# Substitutions in an antibody Fv against a DUF1330 protein

This site posed a problem of mixed chemistry: arginines lay among aliphatic and aromatic side chains and exposed strand backbone, so a binder had to accommodate charge, nonpolar surface and hydrogen bonding together. The target was a DUF1330 domain-containing protein from Bacteroidota, possibly a single domain of it.

Target sequence: MSIREMQNLIYQQGNFTFSDGRKDEGMVISRYNIKEARVEFYFIPAKNLLAFESARSHHDLEAHKKMGQLVDVQSIVTATTIH

Starting Fv: VH: QVQLVQSGSELKKPGASVKVSCKASGYTFADAVIHWVRQAPGQGLEWMGWISVGTGETTYADDFKGRFVFSLDTSVSTAYLQISSLKAEDTAVYYCARALLEIMESQYWGQGTLVTVSS VL: DIVMTQSPLSLPVTPGEPASISCKSSQSLLHSSNGVLLLAWYLQKPGQSPQLLIYWGSIRFSGVPDRFSGSGSGTDFTLKISRVEAEDVGVYYCKQTLGTFAFGQGTKLEIK

Here is the predicted structure of the unmutated complex.
């Protein structure tokens, strides 16, 4: 998917299909990596969403790495929002 | 609603120091960053650097390494810009702006603080 | 350092007509792994603080009217306003987010 298509899905729970055929429910988030001077995207599986939001609200700056996976936006083939 | 309120205008002599405050109201995440931006009279915007709310780490643009210091007091949700050894060319409006590490762009801006340095 | 160059520096327009502002970077702002353009557009209306319009080259920030659009490739970027309104007057800045951040010099949009 393109960045423009992903904009409406960022921080939205949905059903995702990846280019390797994997299907999963979760949320894509973005994060600016200061050291690498780049935007990164992470997929947070639905089972981890409550833990992710709790860790983030308690100032865990690494919650996205602990509870999500770095993803390439171009590897996302389809996505639909659930709510 | 996030709101940034800056301290009032300052009139200083060369060689003095100034400390501009930027108080945030509303919820501020640990992954927030406070940018500082300078605008000299009649001129464009100049990025000075940022401070991380969560870590206190600072980054300064090359022209602002030295006399310019960013700091935080998280107990009162306030960021500070201190300028020492003021020069006439430091006369400008100084903005604070909040960004999240999600996109690293400044979504909320303070109203600006005019600092005037004259003999 | 990445140099950001805007043109034109002054842009007089008639309300209801389109406007186009160019920004060029001295280096590519395209992030190779995910296709993100590390380029944003800001508007400073008269007497106001700057406000974010566009990020990642083309993404409108929340609440920004759809008459604003951004486009570009690695070094060449354009902000377009499909139909200029009186509240659109002010100075437009592009800004790069790669390396040490930098603004362009600004484009002043004025009503004729």
């Amino acid at each position: 998917m393109s960045i423009r298509e992903m904009q409406n899905l960022i921080y939205q729970q949905g059903n995702f299909t990846f280019s390797d055929g994997r299907k999963d429910e979760g949320m894509v988030i973005s994060r600016y990596n200061i050291k690498e001077a780049r935007v990164e995207f992470y997929f947070i599986p639905a089972k981890n969403l409550l833990a992710f939001e709790s860790a983030r609200s308690h100032h865990d700056l690494e919650a996205h790495k602990k509870m999500g996976q770095l993803v390439d936006v171009q590897s996302i083939v389809t996505a639909t929002t659930i709510h | 609603q996030v709101q940034l309120v800056q301290s009032g205008s300052e009139l200083k002599k060369p060689g003095a120091s100034v400390k501009v405050s930027c108080k945030a109201s509303g919820y501020t995440f640990a992954d927030a960053v406070i940018h500082w931006v300078r605008q000299a009279p009649g001129q464009g915007l100049e990025w000075m650097g940022w401070i991380s709310v969560g870590t206190g780490e600072t980054t300064y643009a090359d022209d602002f390494k030295g006399r310019f210091v960013f700091s935080l007091d998280t107990s009162v949700s306030t960021a500070y810009l201190q300028i020492s050894s003021l020069k006439a060319e430091d006369t400008a409006v100084y903005y604070c702006a909040r960004a999240l590490l999600e996109i690293m762009e400044s979504q909320y801006w303070g109203q600006g603080t005019l600092v005037t340095v004259s003999s | 350092d990445i140099v950001m160059t805007q043109s034109p520096l002054s842009l007089p327009v008639t309300p209801g007509e389109p406007a186009s502002i160019s920004c060029k970077s001295s280096q590519s702002l395209l992030h190779s792994s995910n296709g993100v353009l590390l380029l944003a557009w800001y508007l400073q209306k008269p007497g106001q603080s700057p406000q974010l319009l566009i990020y990642w080259g083309s993404i409108r920030f929340s609440g920004v009217p759809d008459r604003f659009s951004g486009s570009g490739s690695g070094t060449d970027f354009t902000l377009k306003i499909s139909r200029v309104e009186a509240e659109d007057v002010g100075v437009y800045y592009c800004k790069q987010t790669l390396g040490t951040f930098a603004f362009g010099q600004g484009t002043k949009l004025e009503i004729k």

All structures and binding effects were computed with a model, and none was measured. H: and L: mark the binder's heavy and light chains, each numbered sequentially, and unprefixed residues belong to the target. Each variant was built on and compared with the best design so far, and only improvements were carried forward.

## 1. L:W56→K

In CDR-L2, L:W56 lay against I3, I10, S30, V39 and F41. Lysine was predicted to be deleterious. It made no persistent contact, and the binder adopted a different pose. A flexible, charged chain probably could not replace a broad ring on this largely hydrophobic patch.

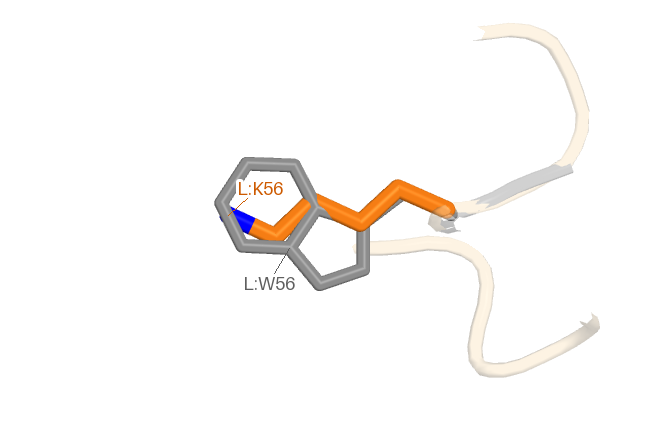
L:W56→K, with the old binder overlaid on the new pose and no target residue near enough to draw (in close-ups, old side chains are gray, new ones orange and target residues blue). Dashes in these pictures mark polar contacts in a single prediction; the text follows the consensus of the predictions, so the two can differ.

## 2. H:L101→Y

H:L101 in CDR-H3 touched R31 and I34 and formed a main-chain hydrogen bond with Y32. The substitution was predicted to be neutral. Tyrosine kept these contacts, suggesting that either side chain could cover this surface, while L:S58 lost its hydrogen bond to R4.

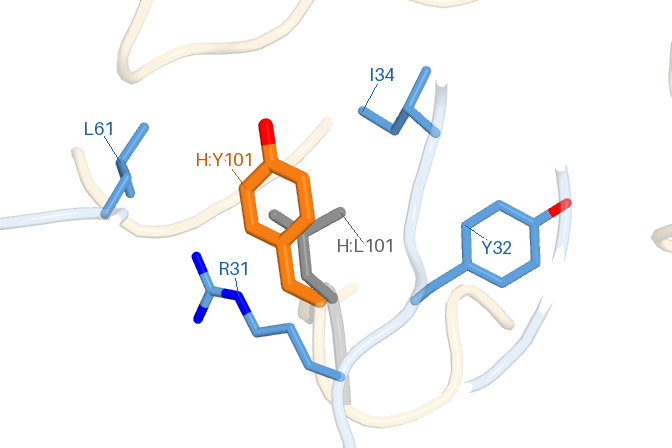
H:L101→Y beside R31, Y32, I34 and L61.

## 3. H:L101→Y, L:S33→D, L:I59→F

The same tyrosine substitution was combined with changes at L:S33 in CDR-L1, which grazed D72, and L:I59 in CDR-L2, which touched helical I3, R4 and Q7. The combination was computed to be favorable and became the best design so far.

H:Y101 kept the leucine's contacts, L:D33 formed a salt bridge with R38, and L:F59 rested on I3 and Q7. The L:S58 bond to R4 was again lost. Since tyrosine alone had changed little, the light-chain pair probably contributed, although neither substitution was isolated.

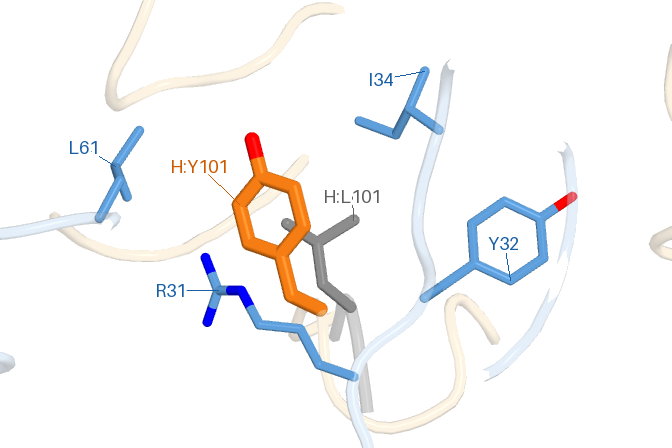
H:L101→Y with R31, Y32, I34 and L61.

## 4. L:N34→R

L:N34 in CDR-L1 hydrogen-bonded to the V39 backbone and touched F41. Arginine here was computed to be unfavorable. It retained F41 but lost the hydrogen bond and placed positive charge near R38, whose salt bridge with L:D33 disappeared. Those changes probably outweighed the recovered bond between L:S58 and R4.

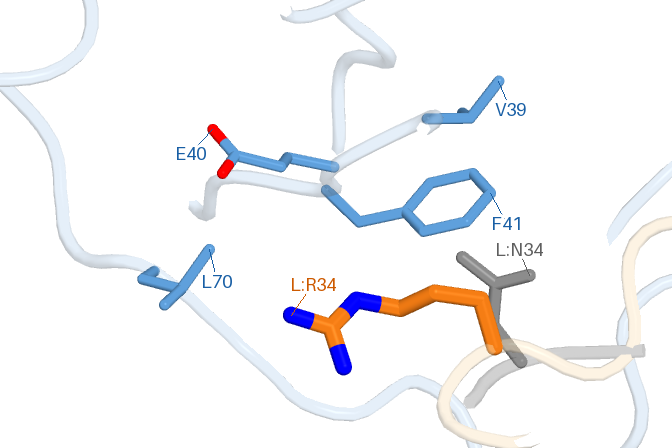
L:N34→R near V39, E40, F41 and L70.

## 5. H:G54→H, H:Y101→F, L:D33→L

H:G54 in CDR-H2 brushed L61, H:Y101 contacted R31, Y32 and I34, and L:D33 paired with R38. Together, the substitutions were predicted to be deleterious. Histidine packed against L61 and phenylalanine preserved the tyrosine's contacts, but leucine offered R38 only nonpolar contact, and L:W56 lost I3. The missing salt bridge was a plausible, unisolated cause.

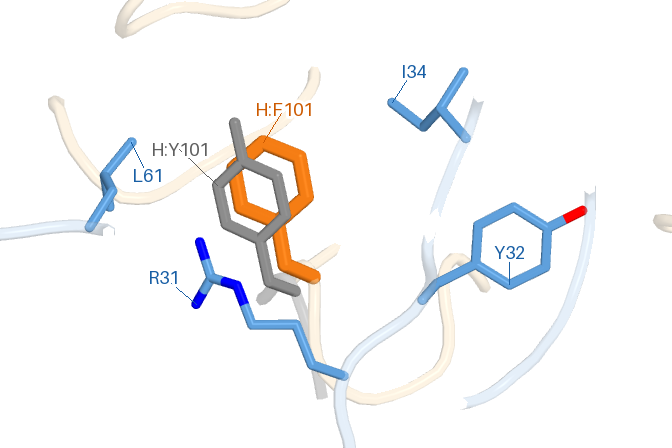
H:Y101→F beside R31, Y32, I34 and L61.

## 6. H:Y101→G, L:N34→R, L:G35→S

H:Y101 covered R31 and I34, L:N34 engaged V39 and F41, and neighboring L:G35 skimmed I3. This set was computed to be strongly unfavorable. Glycine kept the main-chain bond to Y32 but gave up the packing, arginine again lost the V39 bond, and serine only grazed Q74. Removing the ring may have compounded the arginine's cost, though the serine could also have contributed.

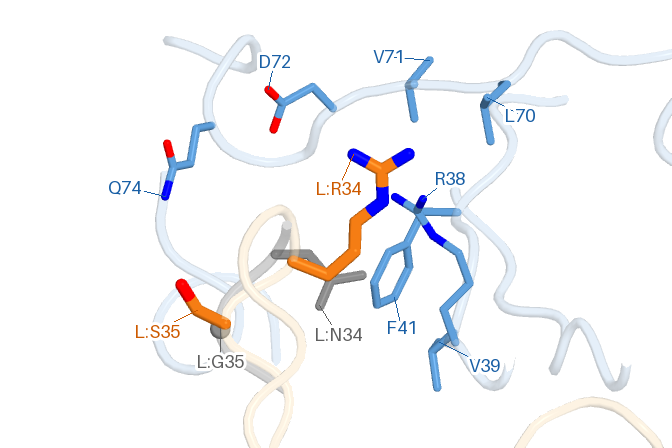
L:N34→R and L:G35→S near R38, V39, F41, D72 and Q74.

## 7. H:E102→Y

In CDR-H3, H:E102 touched Y11, hydrogen-bonded through its backbone to S30 and formed a salt bridge with R56. Tyrosine was predicted to be strongly deleterious. The Y11 and S30 contacts survived while the salt bridge did not, pointing to the carboxylate as the important feature.

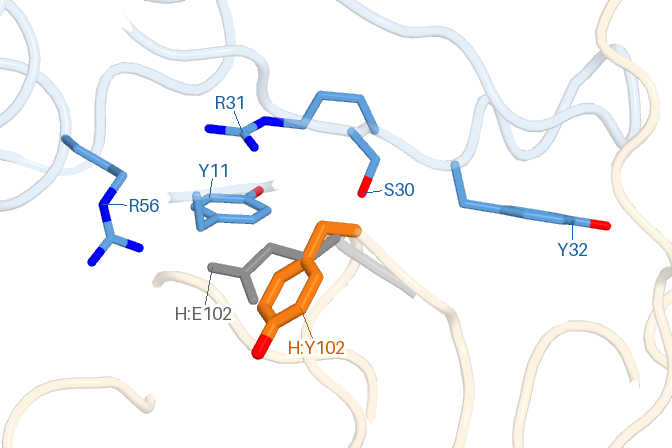
H:E102→Y among Y11, S30, R31, Y32 and R56.

## 8. H:F29→S, H:E102→R, L:N34→W

H:F29 in CDR-H1 had no stable contact by this stage, whereas H:E102 paired with R56 and L:N34 bonded to V39. The variant was computed to be strongly unfavorable.

The pose shifted. Serine grazed R56, and arginine kept only Y11. Tryptophan bonded to the M6 backbone and reached a hydrophobic group including I10, V28, F41 and I76. H:W50 gained Y32 and L:H31 traded R38 for V39, but the H:Y101–Y32 bond and L:D33–R38 bridge broke. The added packing apparently could not repay the lost polar pairings.

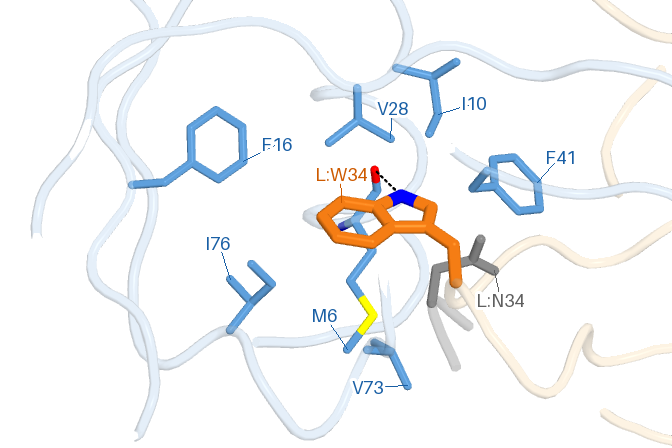
L:N34→W with M6, I10, V28, F41 and I76, the old binder overlaid on the new pose.

## 9. L:F59→N

L:F59 rested on I3 and Q7. Its replacement was predicted to be deleterious. Asparagine touched and hydrogen-bonded to Q7 but left I3, and H:D31 lost its bridge to R56. Nonpolar coverage of this helix may have been worth more than the new bond.

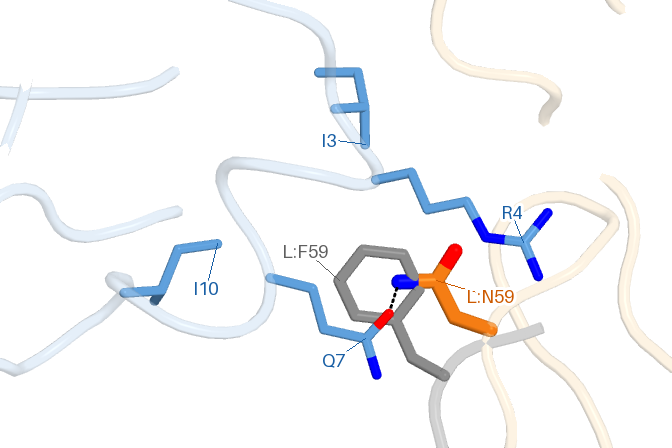
L:F59→N beside I3, R4, Q7 and I10.

## 10. L:L37→I

L:L37 in CDR-L1 made no lasting target contact. The predicted effect of isoleucine was neutral. It made none either, consistent with a conservative change outside the contact surface.

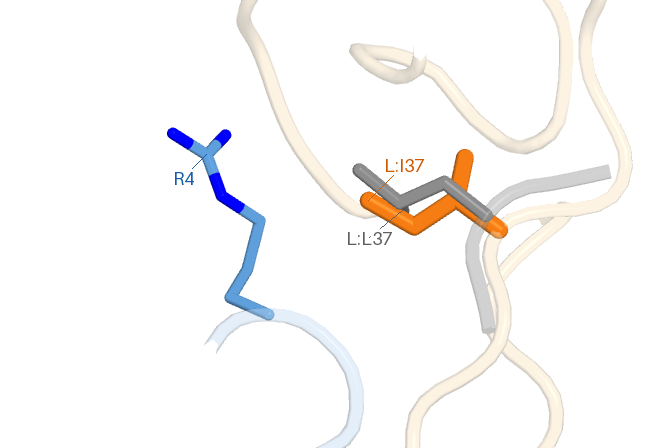
L:L37→I with R4.

## 11. H:A30→V, L:L37→F, L:L98→T

H:A30 in CDR-H1 touched H59, L:L37 had no steady partner, and L:L98 in CDR-L3 brushed Y32 and A37. These substitutions were predicted to be neutral overall. Valine kept H59, phenylalanine found no partner, and threonine grazed Y32. Elsewhere, L:N34 gained V73, while L:H31 lost R38 and L:W56 lost I3. The edited positions appeared tolerant.

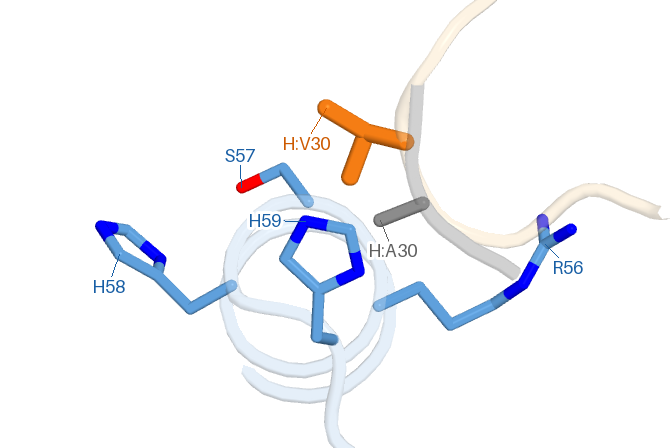
H:A30→V near R56, S57, H58 and H59.

## 12. L:L98→S

L:L98 reached Y32 and A37 only marginally. Shortening it to serine was predicted to be neutral. Even those light contacts disappeared, suggesting that they had contributed little.

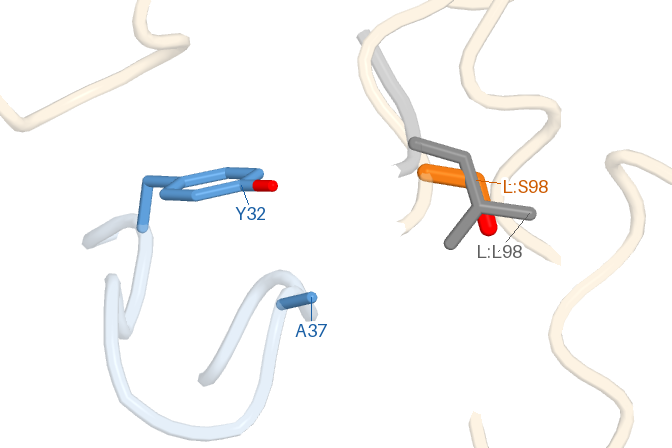
L:L98→S beside Y32 and A37.

## 13. H:A30→L, H:D31→M, L:V36→W

H:A30 touched H59, H:D31 bridged R31 and R56, and L:V36 in CDR-L1 nestled against I3, V39 and F41. The three changes were computed to be strongly unfavorable. No reliable pose emerged, so new contacts could not be assigned. Losing the acid or crowding the valine's site were possible explanations.

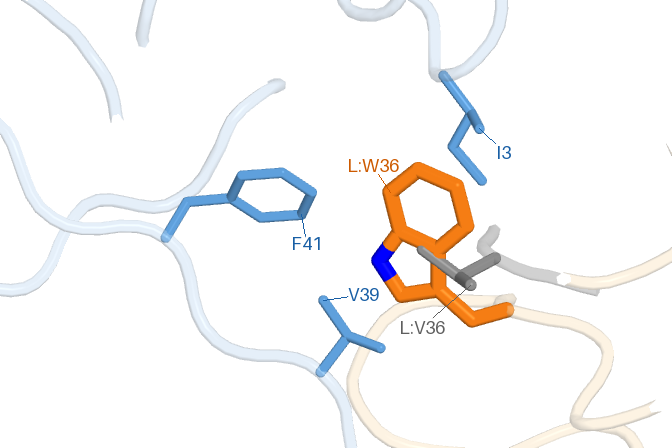
L:V36→W with I3, V39 and F41.

## 14. H:F29→Y, H:I103→L, L:L37→I

H:F29 and L:L37 lacked steady contacts, and H:I103 in CDR-H3 skimmed S30. The net prediction was neutral. Tyrosine hydrogen-bonded to E53 and touched R56 and S57, while the other two new residues made no lasting contact. H:A30 gained a backbone bond to H59, and L:W56 lost I3. The contacts did not clearly explain the absence of benefit.

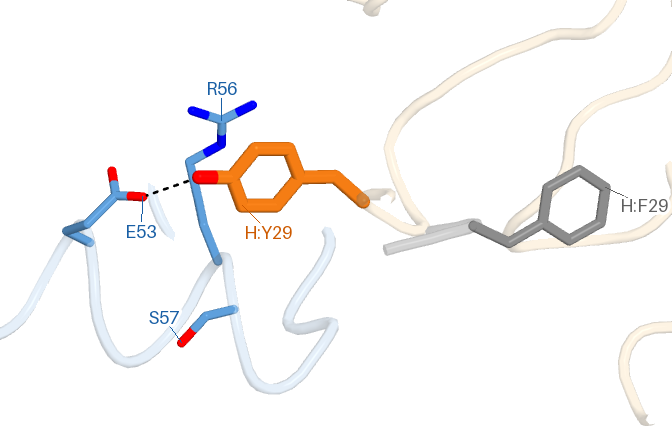
H:F29→Y near E53, R56 and S57, with the old binder overlaid on the new pose.

## 15. L:H31→Q

L:H31 in CDR-L1 leaned on R38. Glutamine was predicted to be beneficial and was carried forward. It kept R38, added packing against V39 and hydrogen-bonded to the V39 backbone, which its flexible amide probably reached more readily than the ring. H:Y101 also gained L61, and L:D33 gained a backbone bond to Q74.

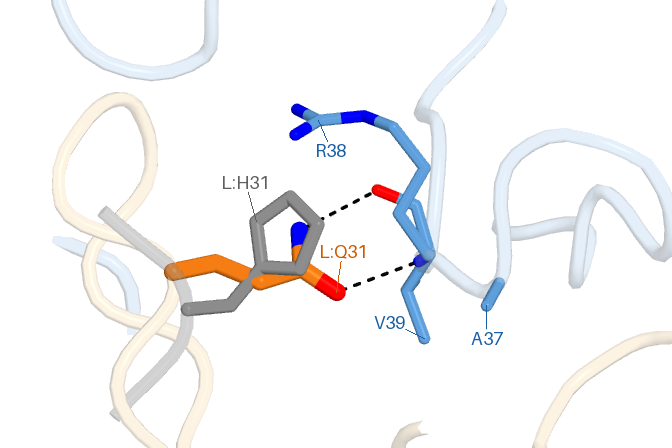
L:H31→Q beside A37, R38 and V39.

## 16. H:A30→V, L:N34→D, L:F59→R

H:A30 touched H59, L:N34 engaged V39 and F41, and L:F59 covered I3 and Q7. The combination was computed to be unfavorable.

Valine kept H59. Aspartate bridged R38 and touched V73 but lost both asparagine contacts. Arginine bonded to the Q7 backbone and touched Q7 and I10, leaving I3. Added contacts at H:D31, L:W56 and L:T97 did not compensate. The losses at V39 and I3 echoed earlier variants, but their effects could not be separated.

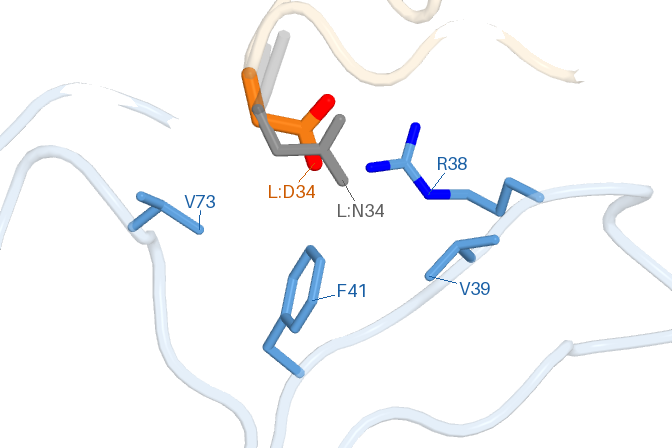
L:N34→D near R38, V39, F41 and V73.

## What the predictions favored

The best design overall was variant 15, carrying H:L101→Y, L:H31→Q, L:S33→D and L:I59→F. Its predicted binding was far better than the starting design's, with moderate confidence in the modelled interface.

Final Fv: VH: QVQLVQSGSELKKPGASVKVSCKASGYTFADAVIHWVRQAPGQGLEWMGWISVGTGETTYADDFKGRFVFSLDTSVSTAYLQISSLKAEDTAVYYCARALYEIMESQYWGQGTLVTVSS VL: DIVMTQSPLSLPVTPGEPASISCKSSQSLLQSDNGVLLLAWYLQKPGQSPQLLIYWGSFRFSGVPDRFSGSGSGTDFTLKISRVEAEDVGVYYCKQTLGTFAFGQGTKLEIK

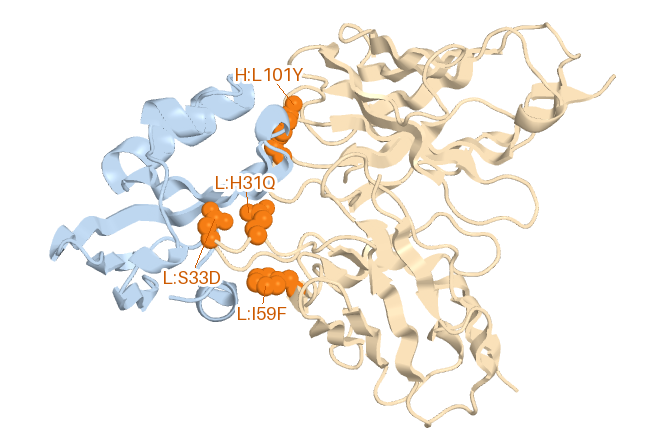
The final complex, with the target pale blue, the binder pale orange and side chains differing from the start as orange spheres.

The predictions favored acids facing the target's arginines, most clearly H:E102 at R56, with less direct support for H:D31 at R56 and L:D33 at R38. The V39 backbone suited neutral amides at L:Q31 and L:N34. The hydrophobic patch around I3, V39 and F41 favored the large ring of L:W56, flanked by compact L:V36 and nonpolar L:F59. At H:101, leucine or tyrosine covered R31 and I34 while the main chain bonded to Y32.

L:37 and L:98 tolerated change without predicted gain. The changes to avoid were removing those acids, placing positive charge beside R38, replacing the hydrophobic CDR-L2 side chains with polar ones, and giving up the L:N34 bond to V39 for new contacts.